Redesigning a nanobody against a DUF4442 domain-containing protein

The target is a DUF4442 domain-containing protein, named for a family whose function was undefined when it was catalogued; the sequence used may be only one domain of it. The binder is a nanobody, a single antibody domain that meets its target through three loops, CDR1, CDR2 and CDR3, with some help from the framework between them. All structures and binding outcomes described here were computed, not measured.

Target sequence: MSNKSSVLTAWRIVKKLPFGHWLFTKIVCFKAPYFGSMKPYILNLKAGHCSARVKNRRRVHNHIGTIHAIAQCNLAELCAGVMVDSTVPVKTHRWIPKGMTVQYLAKVDTDVTAIAEIDLPHQWLDKEDLVVPVKLYNTRNELVFTADITMYITAKK
Starting design: QVQLVESGGGLVQAGGSLRLSCAASGSPSRIFFMGWYRQAPGKQRELVAVIVLGGTTKYADSVEGRSTISSDNAKNTVYLQLSSLKPEDTAVYYCNAFIVDPDGFLEIDDYWGQGTQVTVSS

The site on the target is mostly nonpolar. Helical residues V7, A10, I13, V14, W22, L23, F24, I27, V28 and F30 form much of it, and the loop residues L17, P18 and F19 extend it. K26 and K31 add positive charge. In the starting model, the binder's CDR1 residue F32 packed on L23, K26, I27 and F30, while L106 in CDR3 packed on V7, V28, K31 and V82. K58 in CDR2 lay against F19 and W22. Framework residues Y37 and L47 covered L17, P18 and F19. Each design below was built on the best one so far, called the reference.

The first design carried I31->F in CDR1 with I108->L and D109->T in CDR3. I31 had no steady contact, I108 packed on A10 and I27 and made a backbone hydrogen bond with S5, and D109 packed on K4. According to the prediction, this variant bound the target better than the reference, and it became the new reference. L108 kept A10 and I27 but lost the bond with S5, and neither F31 nor T109 made a steady contact. The contacts do not explain the gain.

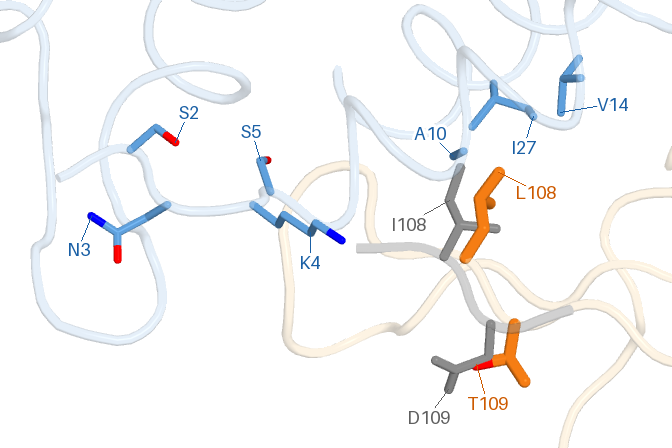
I108->L and D109->T near target residues S5, A10 and I27, with the old side chain in gray, the new one in orange and the target's residues in blue. Here and below, any dashes link polar atoms that lie close in one sampled model; the description keeps to bonds found in a majority of the models.

The next design combined F33->A in CDR1 with D110->E in CDR3. F33 had packed on L23; D110 had touched nothing steadily. With F33->A and D110->E, this binder was predicted to grip the target better, and both mutations were kept. A33 only grazed L23 and E110 only grazed I13, but F98 now reached L17 and F105 reached V7. Perhaps the smaller alanine let neighboring side chains settle closer, though the two mutations were not tested apart.

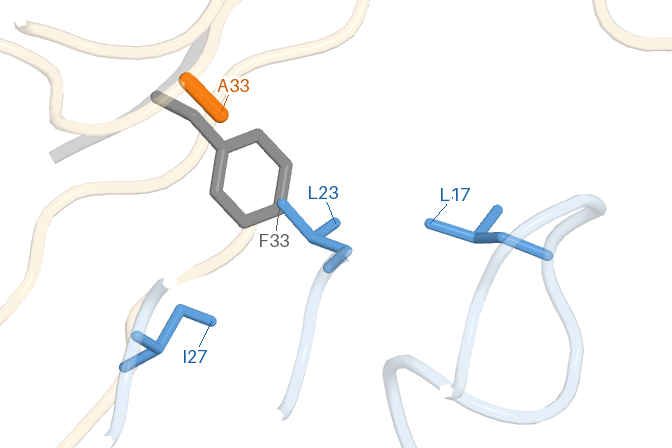
F33->A near target residues L17, L23 and I27.

F32->S in CDR1 was then paired with F98->Y in CDR3. F32 packed on L23, K26, I27 and F30, and F98 on I13, V14, L17 and L23. With these two mutations, predicted binding weakened, and the reference stayed in place. S32 made no steady contact, while Y98 kept all its neighbors except I13. Tyrosine's polar hydroxyl may have suited those nonpolar residues poorly, but the loss of F32 could equally be to blame.

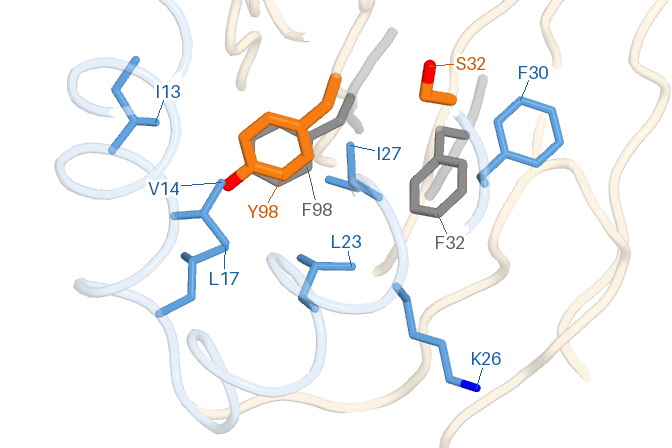
F98->Y and F32->S near target residues V14, L17, L23 and I27.

Another design joined F32->S with K58->R in CDR2 and L106->G in CDR3. In the reference, K58 packed on F19 and W22, and L106 on V7, F24, I27, V28 and K31. According to the prediction, this variant bound the target far worse than the reference and was set aside. R58 kept both of K58's contacts, but S32 had none that was steady and G106 only brushed S5, S6, V7 and D85. Glycine has no side chain with which to fill leucine's nonpolar place, a likely part of the loss.

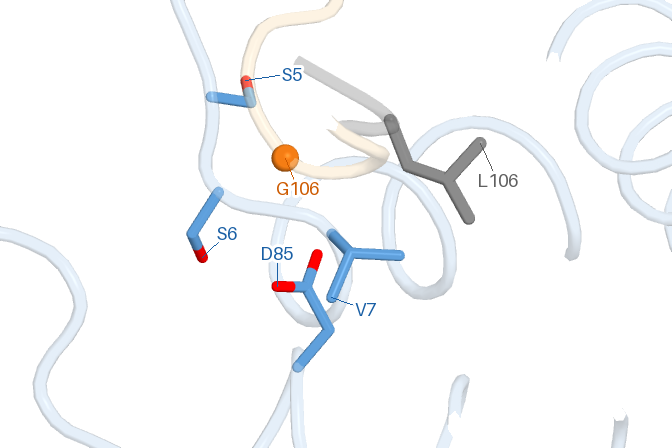
L106->G near target residues S5, S6, V7 and D85, with the old binder laid onto the new pose.

The following design held F32->I, K58->F and D101->A, the last in CDR3, where D101 made a backbone hydrogen bond to K31. With these mutations, this binder was predicted to grip the target worse, so none was carried forward. I32 kept I27 and F30 but lost L23 and K26. F58 still packed on F19 and W22, and A101 merely grazed K31. Isoleucine's smaller surface may account for some of the loss; the mutations cannot be separated.

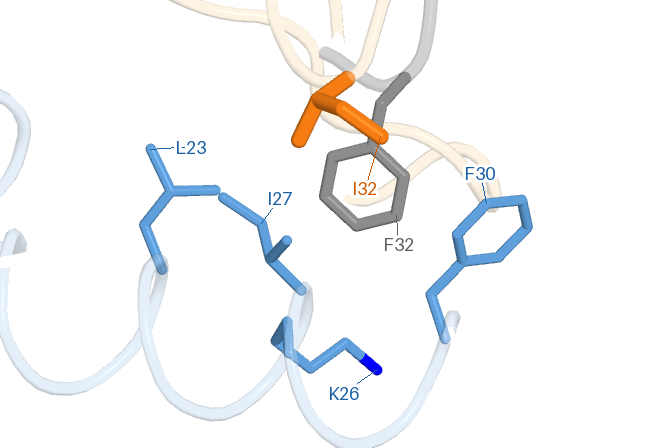
F32->I near target residues L23, K26, I27 and F30.

T56->S and K58->R, both in CDR2, were next tried with D101->G. T56 packed on W22. With this trio, predicted binding held about steady, and the reference was left unchanged. S56 kept W22 and gained a hydrogen bond to K26, R58 kept F19 and W22, and G101 kept its backbone bond to K31, although P102 and G104 lost theirs. Arginine, like lysine, is long and positively charged, which probably made that exchange mild.

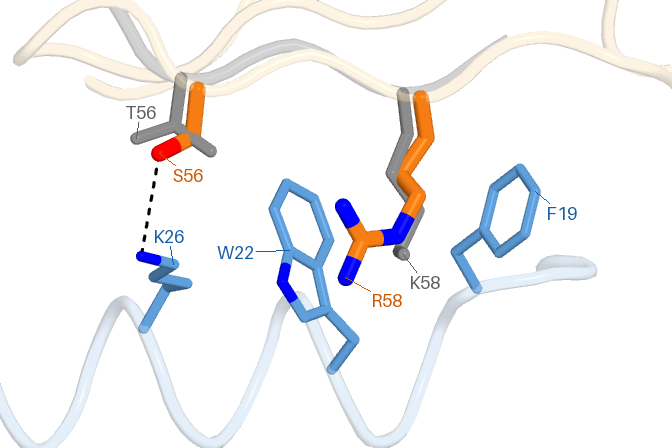
K58->R and T56->S near target residues F19, W22 and K26.

One design changed K58->H, Y59->F and L106->K. Y59, also in CDR2, had only grazed F19, whereas K58 and L106 had the broader contacts already described. According to the prediction, this variant bound the target far worse than the reference, which therefore remained. The model settled on no reliable pose, so its new contacts cannot be read. A charged lysine replacing L106, among nonpolar residues and near the target's own K31, is a plausible cause.

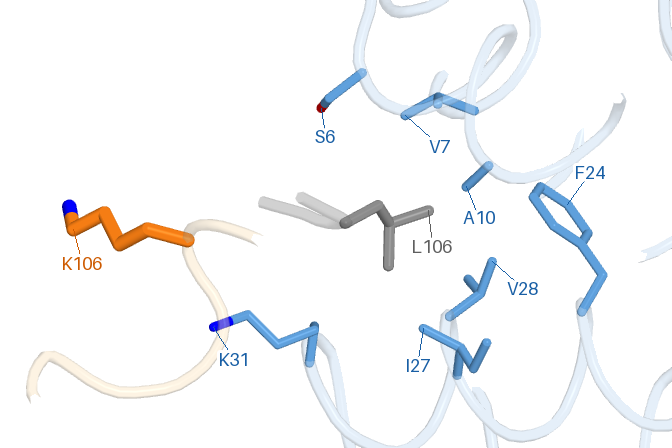
L106->K near target residues V7, F24, I27 and K31, with the variant laid onto the earlier design's pose.

F32->S and K58->R were also tested as a pair, without any change at L106. F32 still packed on L23, K26, I27 and F30, and K58 on F19 and W22. With this pair, the binder was predicted to grip the target worse, and the reference was kept. S32 just brushed I27, while R58 held both its contacts. Serine's small, polar side chain probably gave up nonpolar contact. The loss was smaller than when L106->G was added to the same pair, which points to a separate cost for that glycine.

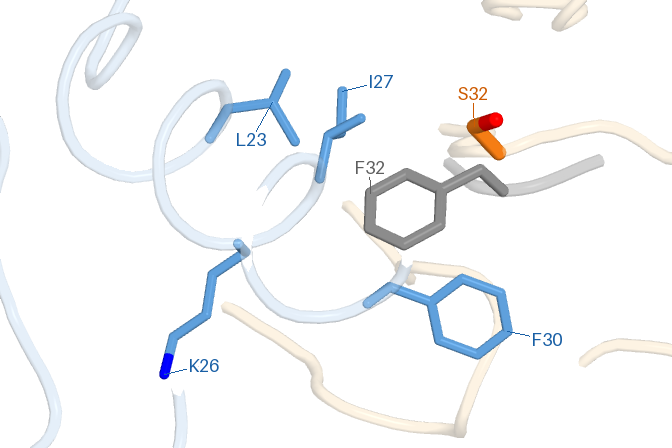
F32->S near target residues L23, K26, I27 and F30.

Three CDR3 mutations came next: P102->V, G104->V and L106->R. P102 and G104 each made a backbone hydrogen bond to K31, and L106 packed on its nonpolar group. With them, predicted binding weakened, and the reference stood. Neither new valine made a steady contact, R106 only grazed S6, and D101 lost its backbone bond to K31. Arginine's charge probably made it a poor substitute for leucine here, though the valines may have contributed.

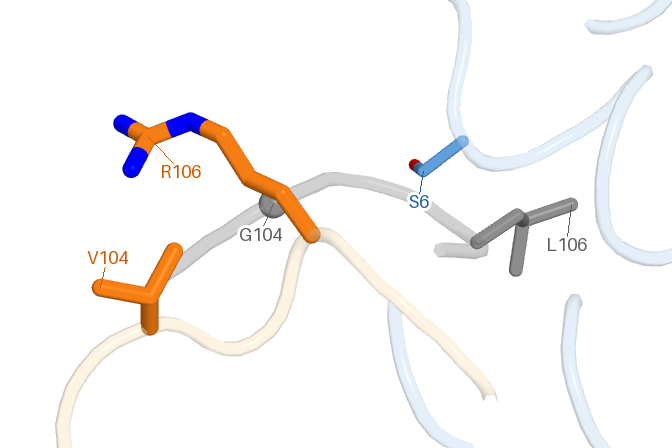
L106->R and G104->V near target residue S6, with the old binder laid onto the new pose.

Another set was K58->S, F105->I and L106->T. F105, in CDR3, packed on V7 and K31 and made a backbone hydrogen bond to S6. According to the prediction, the variant bound the target far worse than the reference, and it was dropped. No dependable pose emerged from which to read contacts. Threonine is smaller and more polar than leucine, which may have cost contact at 106, but the three effects cannot be divided.

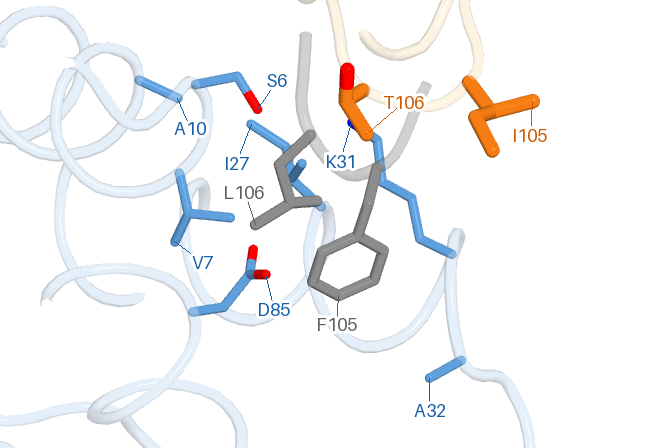
L106->T and F105->I near target residues V7, A10, I27 and K31.

The next design combined F32->S, L53->S in CDR2, and V100->L and D101->S in CDR3. L53 packed on F30, V100 on I27 and K31, and D101 kept its backbone bond to K31. With these four mutations, this binder was predicted to grip the target better, and it became the reference. S32 only brushed I27, S53 stayed on F30, L100 kept K31 alone, and S101 touched nothing steadily. Y37 gained P18 and V52 gained K26. These small gains do not clearly explain the result, nor why F32->S was tolerated in this company.

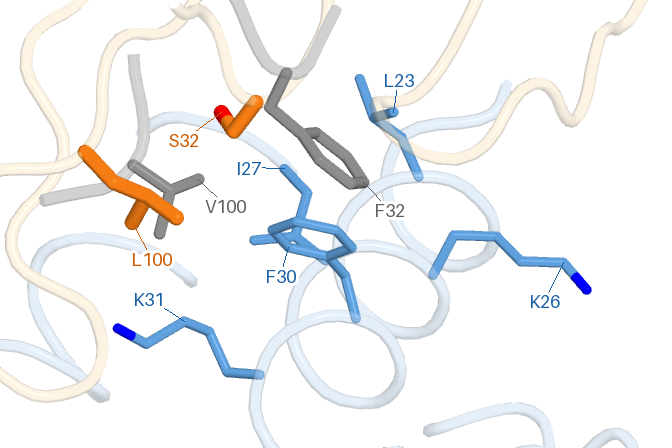
F32->S and V100->L near target residues L23, K26, I27, F30 and K31.

On that reference, S53->K, K58->E, F98->Y and L106->M were made together. S53 packed on F30, K58 on F19 and W22, F98 on I13, V14, L17 and L23, and L106 on its usual nonpolar group and K31. With this set, predicted binding weakened greatly, and the reference did not change. The pose was too uncertain to interpret. K58->E reversed a charge and may have hurt, but any of the four could have contributed.

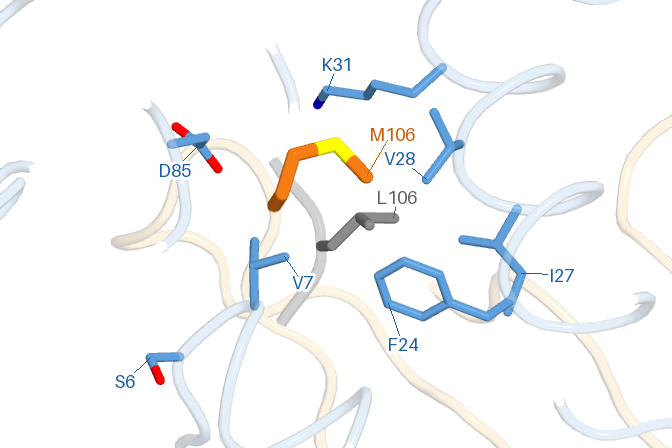
L106->M near target residues V7, F24, I27, V28 and K31.

T56->S and K58->R returned, now with G104->Y. T56 packed on W22, K58 on F19 and W22, and G104 only grazed K31. According to the prediction, this variant bound the target worse than the reference, and it was not kept. S56 and R58 preserved those contacts, and Y104 packed on V90. Elsewhere, Y37 lost P18, F98 lost L23 and F105 lost V7. The bulky tyrosine may have disturbed its neighbors, since the two CDR2 mutations had been harmless in an earlier combination.

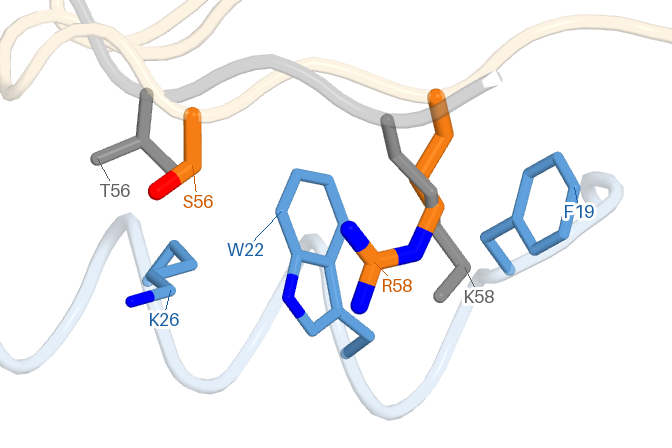
K58->R and T56->S near target residues F19, W22 and K26.

Four CDR3 positions then changed at once: L100->G, F105->M, L108->N and E110->G. L100 packed on K31, F105 on V7, K31 and A32, L108 on A10 and I27, and E110 on I13. With these mutations, the binder was predicted to grip the target far worse, and the reference held. No pose was clear enough to show new contacts. Polar asparagine was probably a poor match for A10 and I27, though its share of the loss is unknown.

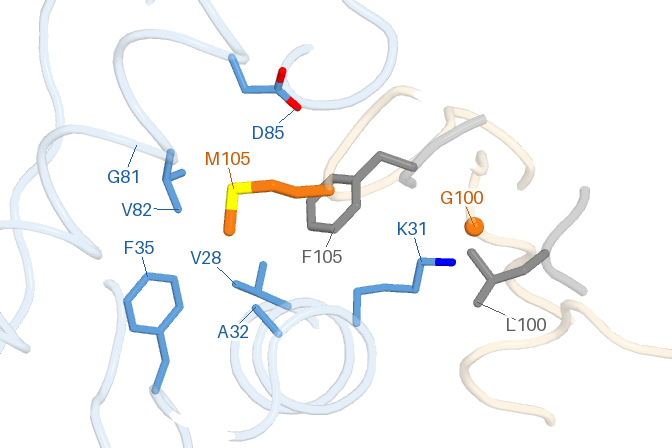
F105->M and L100->G near target residues V28, K31, A32 and V82.

F98->L and L100->A formed the next pair in CDR3. F98 packed on I13, V14, L17 and L23, and L100 on K31. With both, predicted binding improved, and the pair was carried forward into a new reference. L98 packed only on V14, and A100 had no steady contact. V50 gained L23, while L106 gained A10 but lost V7 and V28. The contacts do not account for the improvement, though leucine did keep position 98 nonpolar.

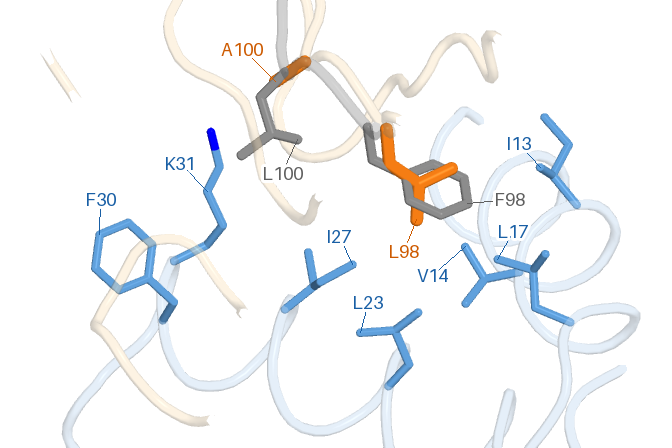
F98->L and L100->A near target residues I13, V14, L17, L23 and K31.

Two CDR2 mutations followed, V52->D and G54->V. V52 packed on W22, K26 and I27, and G54 only grazed F30. According to the prediction, this variant bound the target far worse than the reference, so the reference was retained. The model gave no pose firm enough to describe. Aspartate would place a charge beside nonpolar W22 and I27, a likely problem even with K26 nearby, but G54->V may also have done harm.

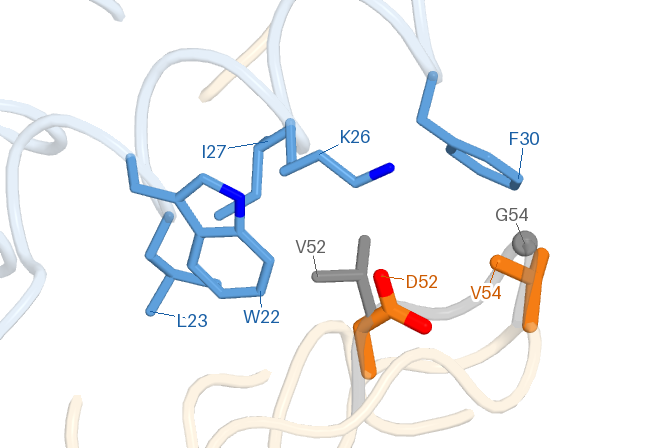
V52->D and G54->V near target residues W22, K26, I27 and F30.

A further design carried A33->V, G54->T, E107->R and E110->F. A33 grazed L23 and I27, G54 grazed F30, E107 packed on S6, and E110 packed on I13. With these four, this binder was predicted to grip the target far worse, and none was accepted. Again the pose could not be trusted. E107->R exchanged a negative charge for a positive one on a binder facing several target lysines, which may have counted against it, but nothing separates the four.

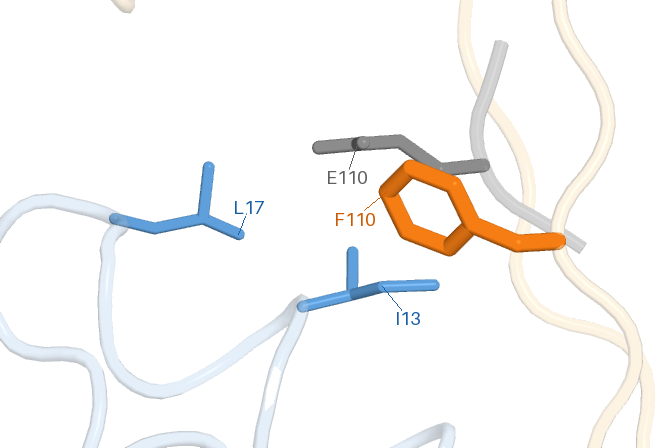
E110->F near target residues I13 and L17.

The best design overall was therefore the one that added F98->L and L100->A. It was predicted to bind far better than the starting design.

Final design: QVQLVESGGGLVQAGGSLRLSCAASGSPSRFSAMGWYRQAPGKQRELVAVIVSGGTTKYADSVEGRSTISSDNAKNTVYLQLSSLKPEDTAVYYCNALIASPDGFLELTEYWGQGTQVTVSS

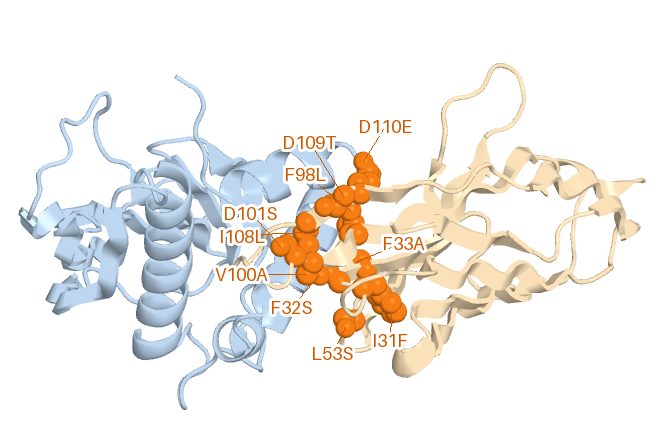
The whole final complex, with the target in pale blue, the binder in pale orange and the side chains that differ from the start shown as orange spheres.

What this target appears to want is a mostly nonpolar binder surface. The predictions favor leucine at 106, set among A10, F24, I27 and K31: glycine, lysine, arginine, threonine and methionine all appeared in weaker designs, and glycine has the clearest case against it. Leucine at 108 suits A10 and I27. At 98, phenylalanine and then leucine served, while tyrosine appeared only in losing sets. V52 belongs against W22 and I27, where aspartate is best avoided, and the unchanged Y37 and L47 cover L17, P18 and F19.

At 58, the predictions favor a long, positive side chain over F19 and W22. Lysine was kept throughout, and arginine was tolerated in one combination. Glycine seems the safer choice at 54 and 104, as does phenylalanine at 105, although their replacements were never tested alone. Small residues were accepted at 33, 53, 100 and 101. Position 32 calls for caution: serine accompanied losses in three sets and a gain in another, so its effect seems to depend on its partners. More contacts did not always mean a better prediction, and mutations made together remain evidence about the set, not about each member.